Biochemist: An arginine on a loop of this target lies among aromatic and acidic side chains of an antibody Fv. The target is an ABM domain-containing protein from Alphaproteobacteria.

Target sequence: MAVVTTLDIAGLTAEDYSRILDRIGVEKRPAGGIYQHIAHATDDGYRIIEIWDDKAGLELFLQDTLFPAAQELQIQREMTIMTQTLHNIFVPRIGDLTALANDAPGGPVKRAKV

Starting Fv, numbered sequentially along each chain: VH: QVQLQESGPGLVKPSETLSLTCTVSGFSIKYAYWHWVRQAPGKGLEWLGVINGDGVTEYNTPFTSRLTISVDTSKNQFSLKLSSVTAADTAVYYCAREVEISLDHWGQGTLVTVSS VL: EIVLTQSPDFQSVTPKEKVTITCRASQSVRDSLHWYQQKPDQSPKLLIKHASYLQSGIPSRFSGSGSGTDFTLTINSLEAEDAATYYCQQSHSFLETFGQGTKLEIK

Modelled complex:
């Protein structure tokens, strides 16, 4: 059953976010079972919202990829993970989404890199 | 815990198709990237290609016309077919798992000999 | 295609000595450069990932350094079991490549 996951990462900076993404190589090799990844700054750090095929794939990605990369980079932050069953998804402009990433701070091609 | 095991015929005639399967245990093939790498006797490692659980592939340039990598998530297996083989394709063939864009688990390898 | 050139091709070394192996990339691979050890009749084993990060279970006498195009694998105080062939590999490009290998033998 597909799930929506919210990761709240206290104290995470845009630079730390970019370093982690680069370390895990997720833009070259998206994690298996992920449909989308949305990230934005919060007052306290960063929030990441993802859609996964199931919770098991998310848990393996955290265990085998995300947590090791963060540890290797010495980016130790408190993380709160909330997961809910996907109720509905509606994306009227699915063909335009990549254009948004190119214009956003820290986007794929134009992201700040450490 | 994660184990990869190559299987297939050890002898293939020239011009025929080399076919190998990698069986993965202890990890769902759906959630990683899976590589084929070969090593001719006495030679170095040669990257062949990669596949994920959704069937997305990338092949090394010399092999794009002859190589097919496929995945069967119900059997937790991925496979290699290399067509039109010659003696130059004689090698030990390895399967490997990619995590963090590096190859952290490898199969034991299987020798395939191309001979008349 | 990114070509990785290792040096030396072969080295005969004495136990307890420091060994240095280099890998030079034909263009920048940033830190997406990994080192593998292959002992005779065995599969390759990941030693160092991302230029300098030691894989779990690998002895601390192994270290890596470098970024961009020039990378070094160092073995401080070589042990007999370190006799093997060492490969660098880049994963910066979708077309991944290995170096030609460096064989270490014990005198």

Structural biologist: That is target R29, which rests against heavy-chain Y33 and forms salt bridges with heavy-chain E98 and light-chain E96. All structures and binding effects here are computed predictions, not measurements.

Biochemist: Heavy-chain V99 rests on target T65, and light-chain F94 on target K28. V to T at position 99 with F to I at position 94: good idea or bad?

Structural biologist: Neither, really. Predicted binding holds steady, so the start remains our reference, the best design so far. T99 only grazes target D64 and T65, and I94 brushes target K28 and R29, suggesting that the original packing adds little.

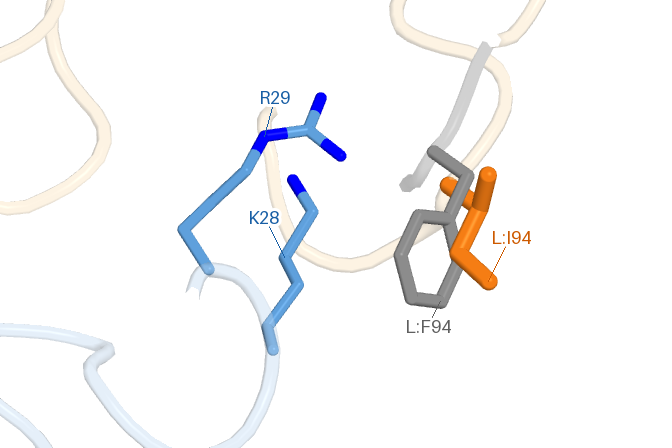
Light-chain F to I at position 94 near target K28 and R29, with the old side chain gray, the new one orange and target residues blue. Throughout, dashed lines are the polar contacts of just the one model drawn; some don't hold up in repeat predictions, and the text doesn't count them.

Biochemist: Light-chain H50 lies against target R23. Judge H to Y at position 50: does binding drop?

Structural biologist: No, it is predicted to hold, and H50 stays. Tyrosine also lies against R23 and hydrogen-bonds to its backbone, so either ring seems adequate.

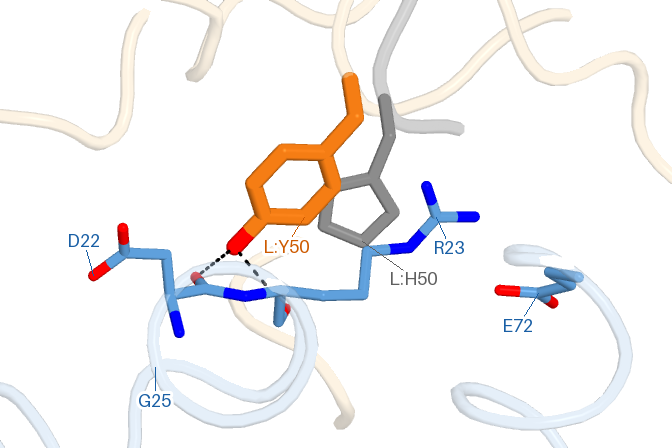
Light-chain H to Y at position 50, with target D22, R23, G25 and E72.

Biochemist: Heavy-chain K30 forms salt bridges with target D53 and D54. Would the mutant with K to H at position 30 bind less well?

Structural biologist: No, about as well in the prediction, so we keep K30. Histidine hydrogen-bonds to target D53, which may offset the lost charge pairing.

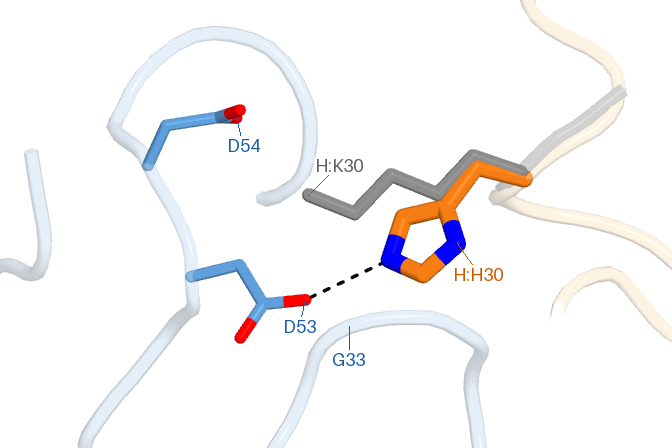
Heavy-chain K to H at position 30, with target D53 and D54.

Biochemist: Light-chain E96 pairs with target K28 and R29. What's the verdict on E to D at position 96?

Structural biologist: Neutral. Computed binding is unchanged, and E96 stays. The shorter acid still reaches both positive charges, which probably suffices, although heavy-chain E100 slips off target A69.

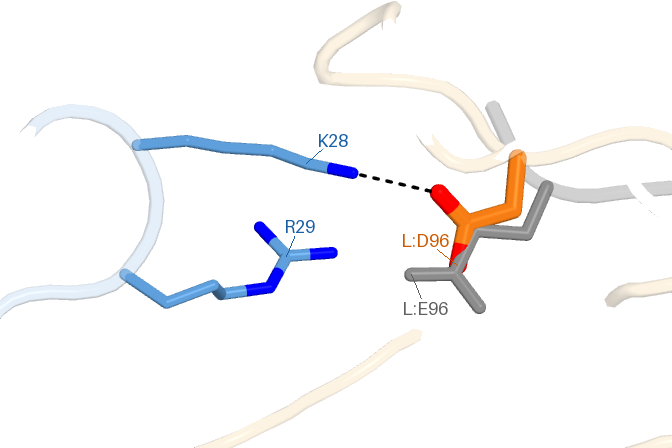
Light-chain E to D at position 96, with target K28 and R29.

Biochemist: Heavy-chain Y33 covers target R29 and P30 and hydrogen-bonds to the P30 backbone. Say what Y to W at position 33 does to the interaction.

Structural biologist: It tightens the predicted interaction, and this mutant becomes the reference. Tryptophan makes the same contacts, so those alone don't explain the gain. Its broader ring may fit more fully against the arginine and proline.

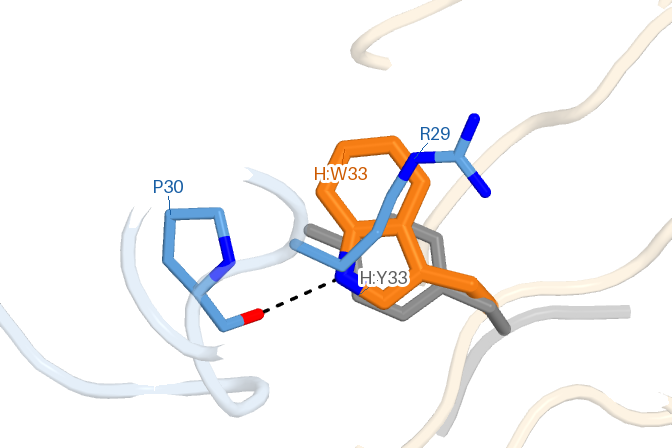
Heavy-chain Y to W at position 33, with target R29 and P30.

Biochemist: Heavy-chain W33 now covers that patch, while heavy-chain D54 has no lasting target contact. Rank W to Y at position 33 plus D to R at position 54 against the reference.

Structural biologist: The reference is predicted to bind more strongly, and stays. Y33 keeps the ring contacts, and R54 forms a salt bridge with target D53, but heavy-chain K30 loses its own bridge there. Giving up tryptophan probably costs binding, while the arginine may merely displace an existing partner.

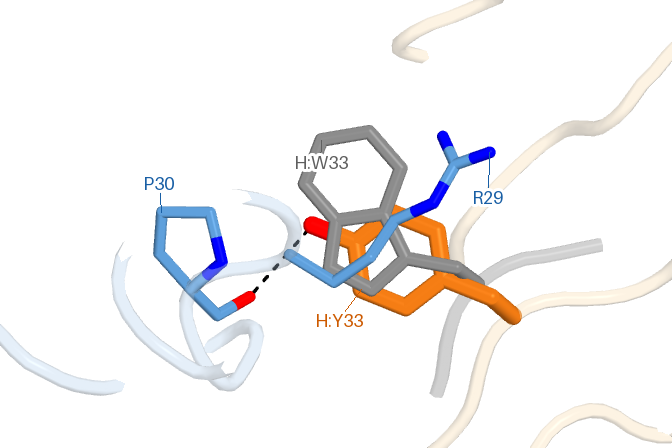
Heavy-chain W to Y at position 33, with target R29 and P30.

Biochemist: In CDR-H3, heavy-chain E100 touches target A69 and sits near the like charge of target E72. Is E to R at position 100 a good idea or a bad one?

Structural biologist: Neither. Modelled binding holds steady, so E100 remains. Arginine pairs with E72, touches target I24, T65 and A69, and hydrogen-bonds to the target D64 backbone. However, light-chain H50 loses a hydrogen bond to the target R23 backbone. That loss, or the cost of ordering a flexible side chain, may cancel the benefit.

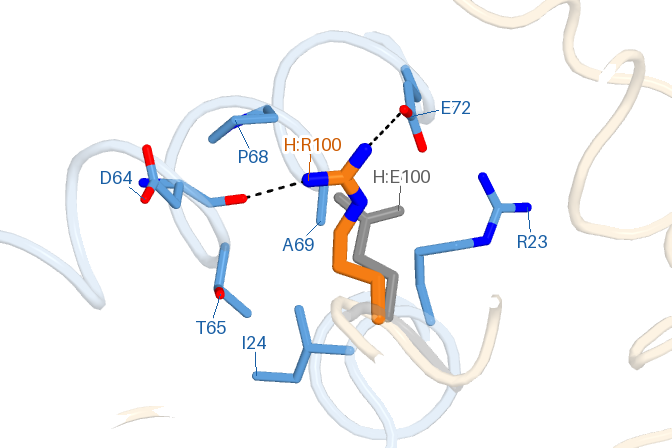
Heavy-chain E to R at position 100, with target I24, D64, T65, A69 and E72.

Biochemist: In this reference, heavy-chain V99 only skims target D64 and T65. Judge V to N at position 99: does binding drop?

Structural biologist: No, predicted binding climbs, and N99 is carried forward. It hydrogen-bonds to T65 and the D64 backbone, so an amide probably suits this polar stretch of helix better than valine does. Elsewhere, heavy-chain E58 gains a salt bridge with target R29, and heavy-chain E100 leaves target A69.

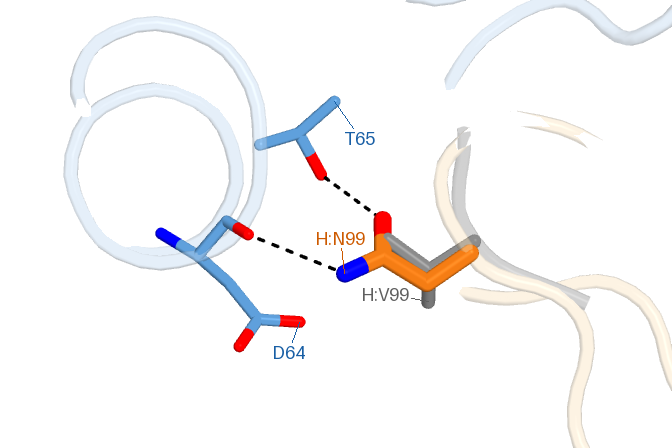
Heavy-chain V to N at position 99, with target D64 and T65.

Biochemist: Heavy-chain N99 makes those bonds, while heavy-chain Y31 hydrogen-bonds to target D54 and lies over target G57 and L60. Would Y to L at position 31 with N to R at position 99 bind less well?

Structural biologist: Yes, less well by prediction, so neither is kept. L31 retains only L60, and R99 leans on target D64 without the hydrogen bonds. Heavy-chain K30 also loses its bridge to target D54, and heavy-chain H35 and V50 lose contacts with target R29. Lost polar bonds are a plausible cause, but neither substitution can be blamed alone.

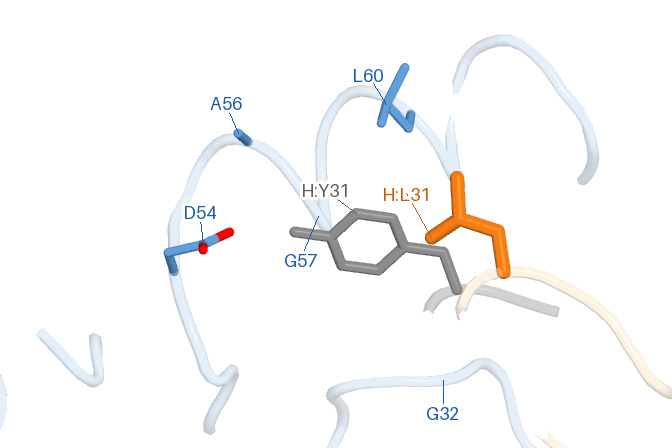
Heavy-chain Y to L at position 31, with target D54, G57 and L60.

Biochemist: In CDR-H2, heavy-chain E58 pairs with target R29. What's the verdict on E to D at position 58?

Structural biologist: Neutral, with predicted binding unchanged, and E58 stays. Aspartate scarcely reaches R29, while light-chain F94 picks up target R111. The bridge may be dispensable because other acids already attend R29.

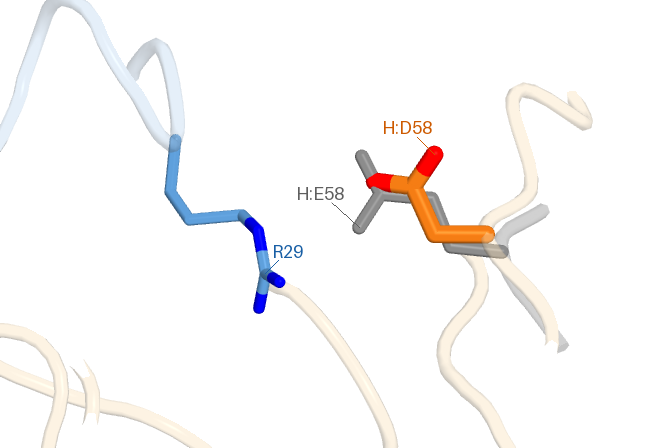
Heavy-chain E to D at position 58, with target R29.

Biochemist: Heavy-chain Y31 spans target D54, G57 and L60, and heavy-chain E98 lies along target R29 in a salt bridge. Say what Y to H at position 31 with E to D at position 98 does.

Structural biologist: It loosens the modelled interaction, so the reference stands. H31 keeps only L60, while D98 keeps the bridge without the packing. Heavy-chain I101 gains contact with R29, but heavy-chain E58 loses its bridge, and heavy-chain N99 its bond to the target D64 backbone. Both mutants lacking Y31 fare worse, which suggests that its ring and hydroxyl matter, though neither isolates it.

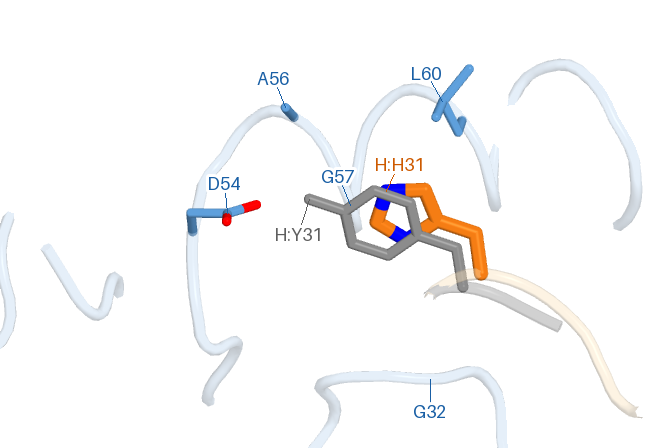
Heavy-chain Y to H at position 31, with target D54, G57 and L60.

Biochemist: Heavy-chain I101 sits against target G25. Rank I to V at position 101 against the reference: which binds more strongly?

Structural biologist: Neither; they look equivalent in the prediction, and I101 stays. Valine just brushes target R23, I24 and G25. Heavy-chain E100 regains target A69, while heavy-chain H35 loses its hydrogen bond to target R29. Isoleucine's extra carbon apparently contributes little.

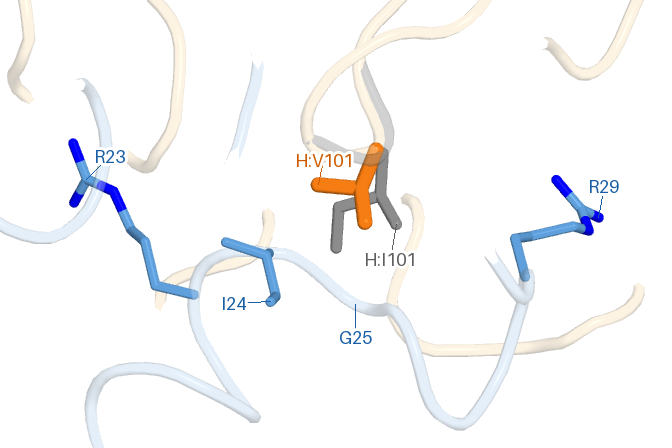
Heavy-chain I to V at position 101, with target R23, I24 and G25.

Biochemist: With heavy-chain E100 near target E72 and heavy-chain I101 on target G25, take E to R at position 100 plus I to Q at position 101. Good idea or bad?

Structural biologist: Neither, really. Expected binding is level, and the reference is unchanged. R100 pairs with E72, contacts target I24, P68 and A69, and bonds to the target D64 backbone. Q101 keeps G25 and hydrogen-bonds to the backbone of target D22 and R23, while heavy-chain N99 adds a bond to D64. These contacts don't explain the absence of a gain.

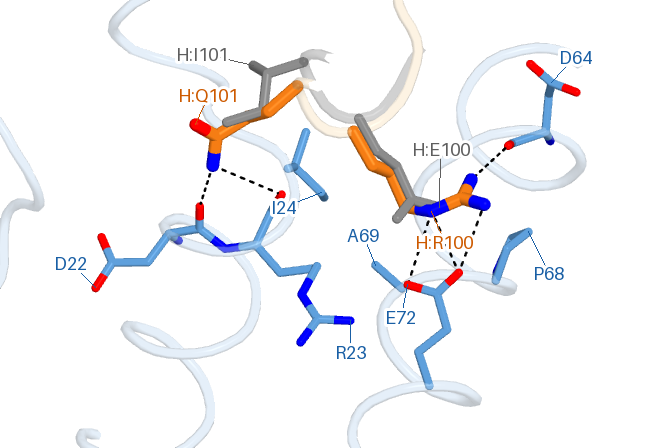
Heavy-chain E to R at position 100 and I to Q at position 101, with target D22, R23, D64 and E72.

Biochemist: In CDR-H1, heavy-chain S28 has no consistent target contact. Judge S to P at position 28: does binding drop?

Structural biologist: No, computed binding rises, and P28 joins the reference. Proline settles against target L60, probably extending the hydrophobic patch made by heavy-chain F27 and Y31, and it may also stiffen the loop. Heavy-chain N99 gains a hydrogen bond to target D64, while heavy-chain E58 loses its bridge to target R29.

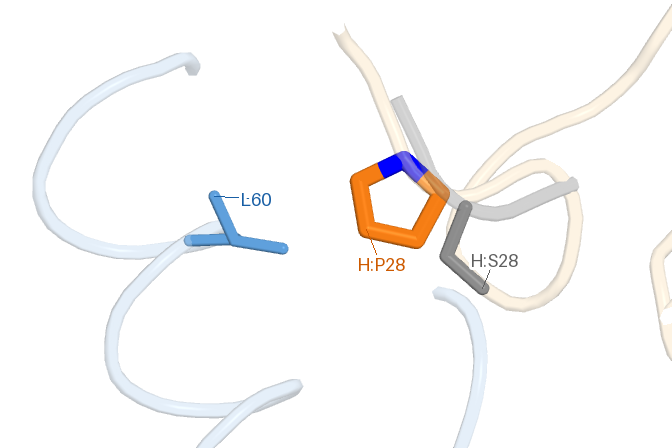
Heavy-chain S to P at position 28, with target L60.

Biochemist: Heavy-chain N99 now hydrogen-bonds to target D64 and T65, including the D64 backbone. Would N to K at position 99 bind less well?

Structural biologist: No, it is predicted to bind about as well, and N99 stays. Lysine lies against D64 and preserves the backbone bond, perhaps the important feature, since valine, threonine and arginine here all lack it. Heavy-chain F27 gains contact with D64, while heavy-chain K30 loses its bridge to target D54 and light-chain Y53 leaves target E72.

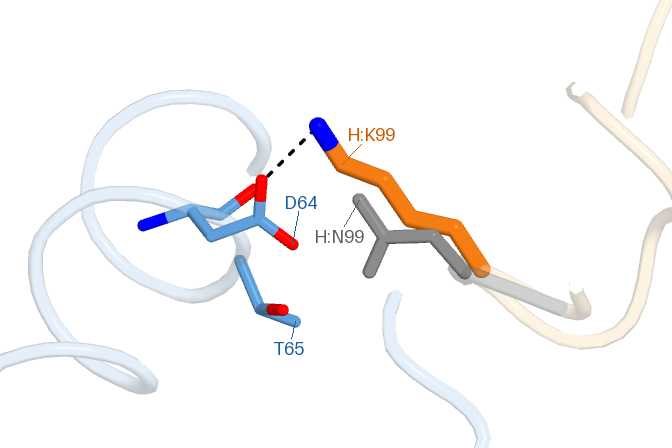
Heavy-chain N to K at position 99, with target D64 and T65.

Biochemist: Heavy-chain I101 touches target G25, and light-chain F94 touches target K28 and K113. What's the verdict on I to Q at position 101 with F to Y at position 94?

Structural biologist: Favourable: predicted binding improves, and both are kept. Q101 again holds G25 and bonds to the backbone of target D22 and R23, while Y94 retains only K28. Heavy-chain E100 regains target A69, but target R29 loses its hydrogen bond from heavy-chain H35 and its packing with heavy-chain V50 and E98. Glutamine's amide plausibly suits the exposed backbone, yet the same bonds bring no gain alongside R100, so the credit belongs to the pair.

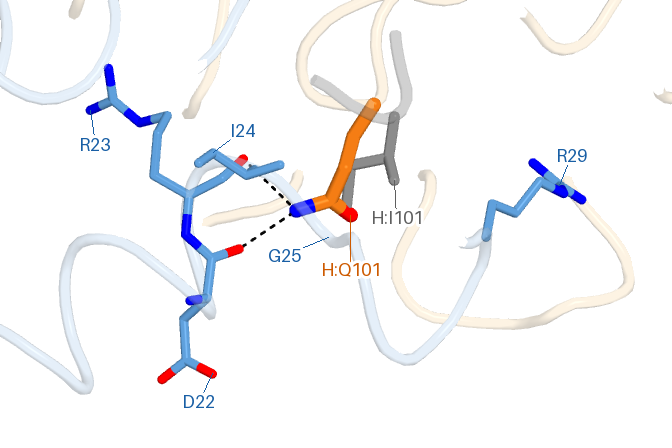
Heavy-chain I to Q at position 101, with target D22, R23 and G25.

Biochemist: Heavy-chain E100 now pairs with target R23 and touches target A69, still near target E72. Say what E to D at position 100 does.

Structural biologist: Nothing notable; the predicted interaction holds, and E100 stays. Aspartate keeps the R23 bridge and the nearby like charge but loses A69. Light-chain H50 loses its backbone bond to R23 and light-chain Y53 its packing there, while light-chain R30 gains target V109. With arginine also neutral, this position seems tolerant.

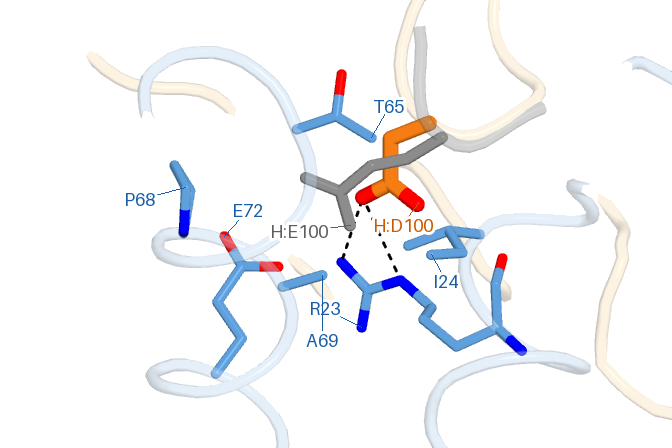
Heavy-chain E to D at position 100, with target R23, A69 and E72.

Biochemist: Which design ranks best overall?

Structural biologist: The one combining heavy-chain P28, W33, N99 and Q101 with light-chain Y94. It is predicted to bind far better than the start, and its interface is modelled with confidence.

Its sequence: VH: QVQLQESGPGLVKPSETLSLTCTVSGFPIKYAWWHWVRQAPGKGLEWLGVINGDGVTEYNTPFTSRLTISVDTSKNQFSLKLSSVTAADTAVYYCARENEQSLDHWGQGTLVTVSS VL: EIVLTQSPDFQSVTPKEKVTITCRASQSVRDSLHWYQQKPDQSPKLLIKHASYLQSGIPSRFSGSGSGTDFTLTINSLEAEDAATYYCQQSHSYLETFGQGTKLEIK

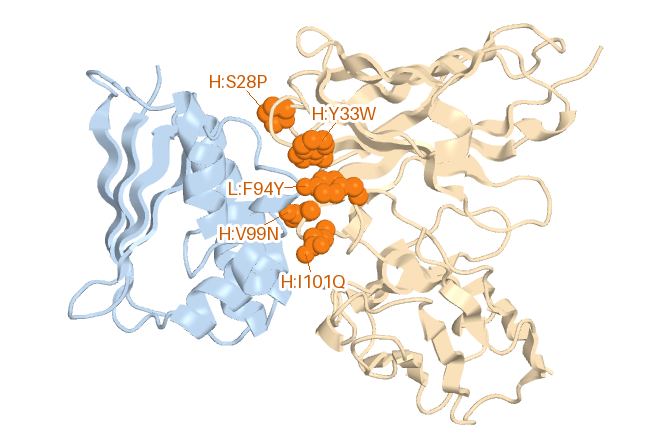
The whole final complex, with the target pale blue, the binder pale orange and side chains that differ from the start as orange spheres.

Biochemist: So what does this target want from a binder?

Structural biologist: The predictions favour a broad aromatic, heavy-chain W33, at target R29 and P30, with acids at heavy-chain 98 and light-chain 96 meeting that loop's positive charges. Around target L60 they favour the rings of heavy-chain F27, P28 and Y31. Heavy-chain 99 does best with a donor that reaches the target D64 backbone, either asparagine or lysine. Heavy-chain Q101, along the backbone of target D22 and R23, is favoured together with light-chain Y94 on target K28.

They argue against returning heavy-chain 33 to tyrosine and, less certainly, against replacing heavy-chain Y31 with a smaller residue. They also give no support to adding arginine at heavy-chain 54 or 100 just to make another salt bridge.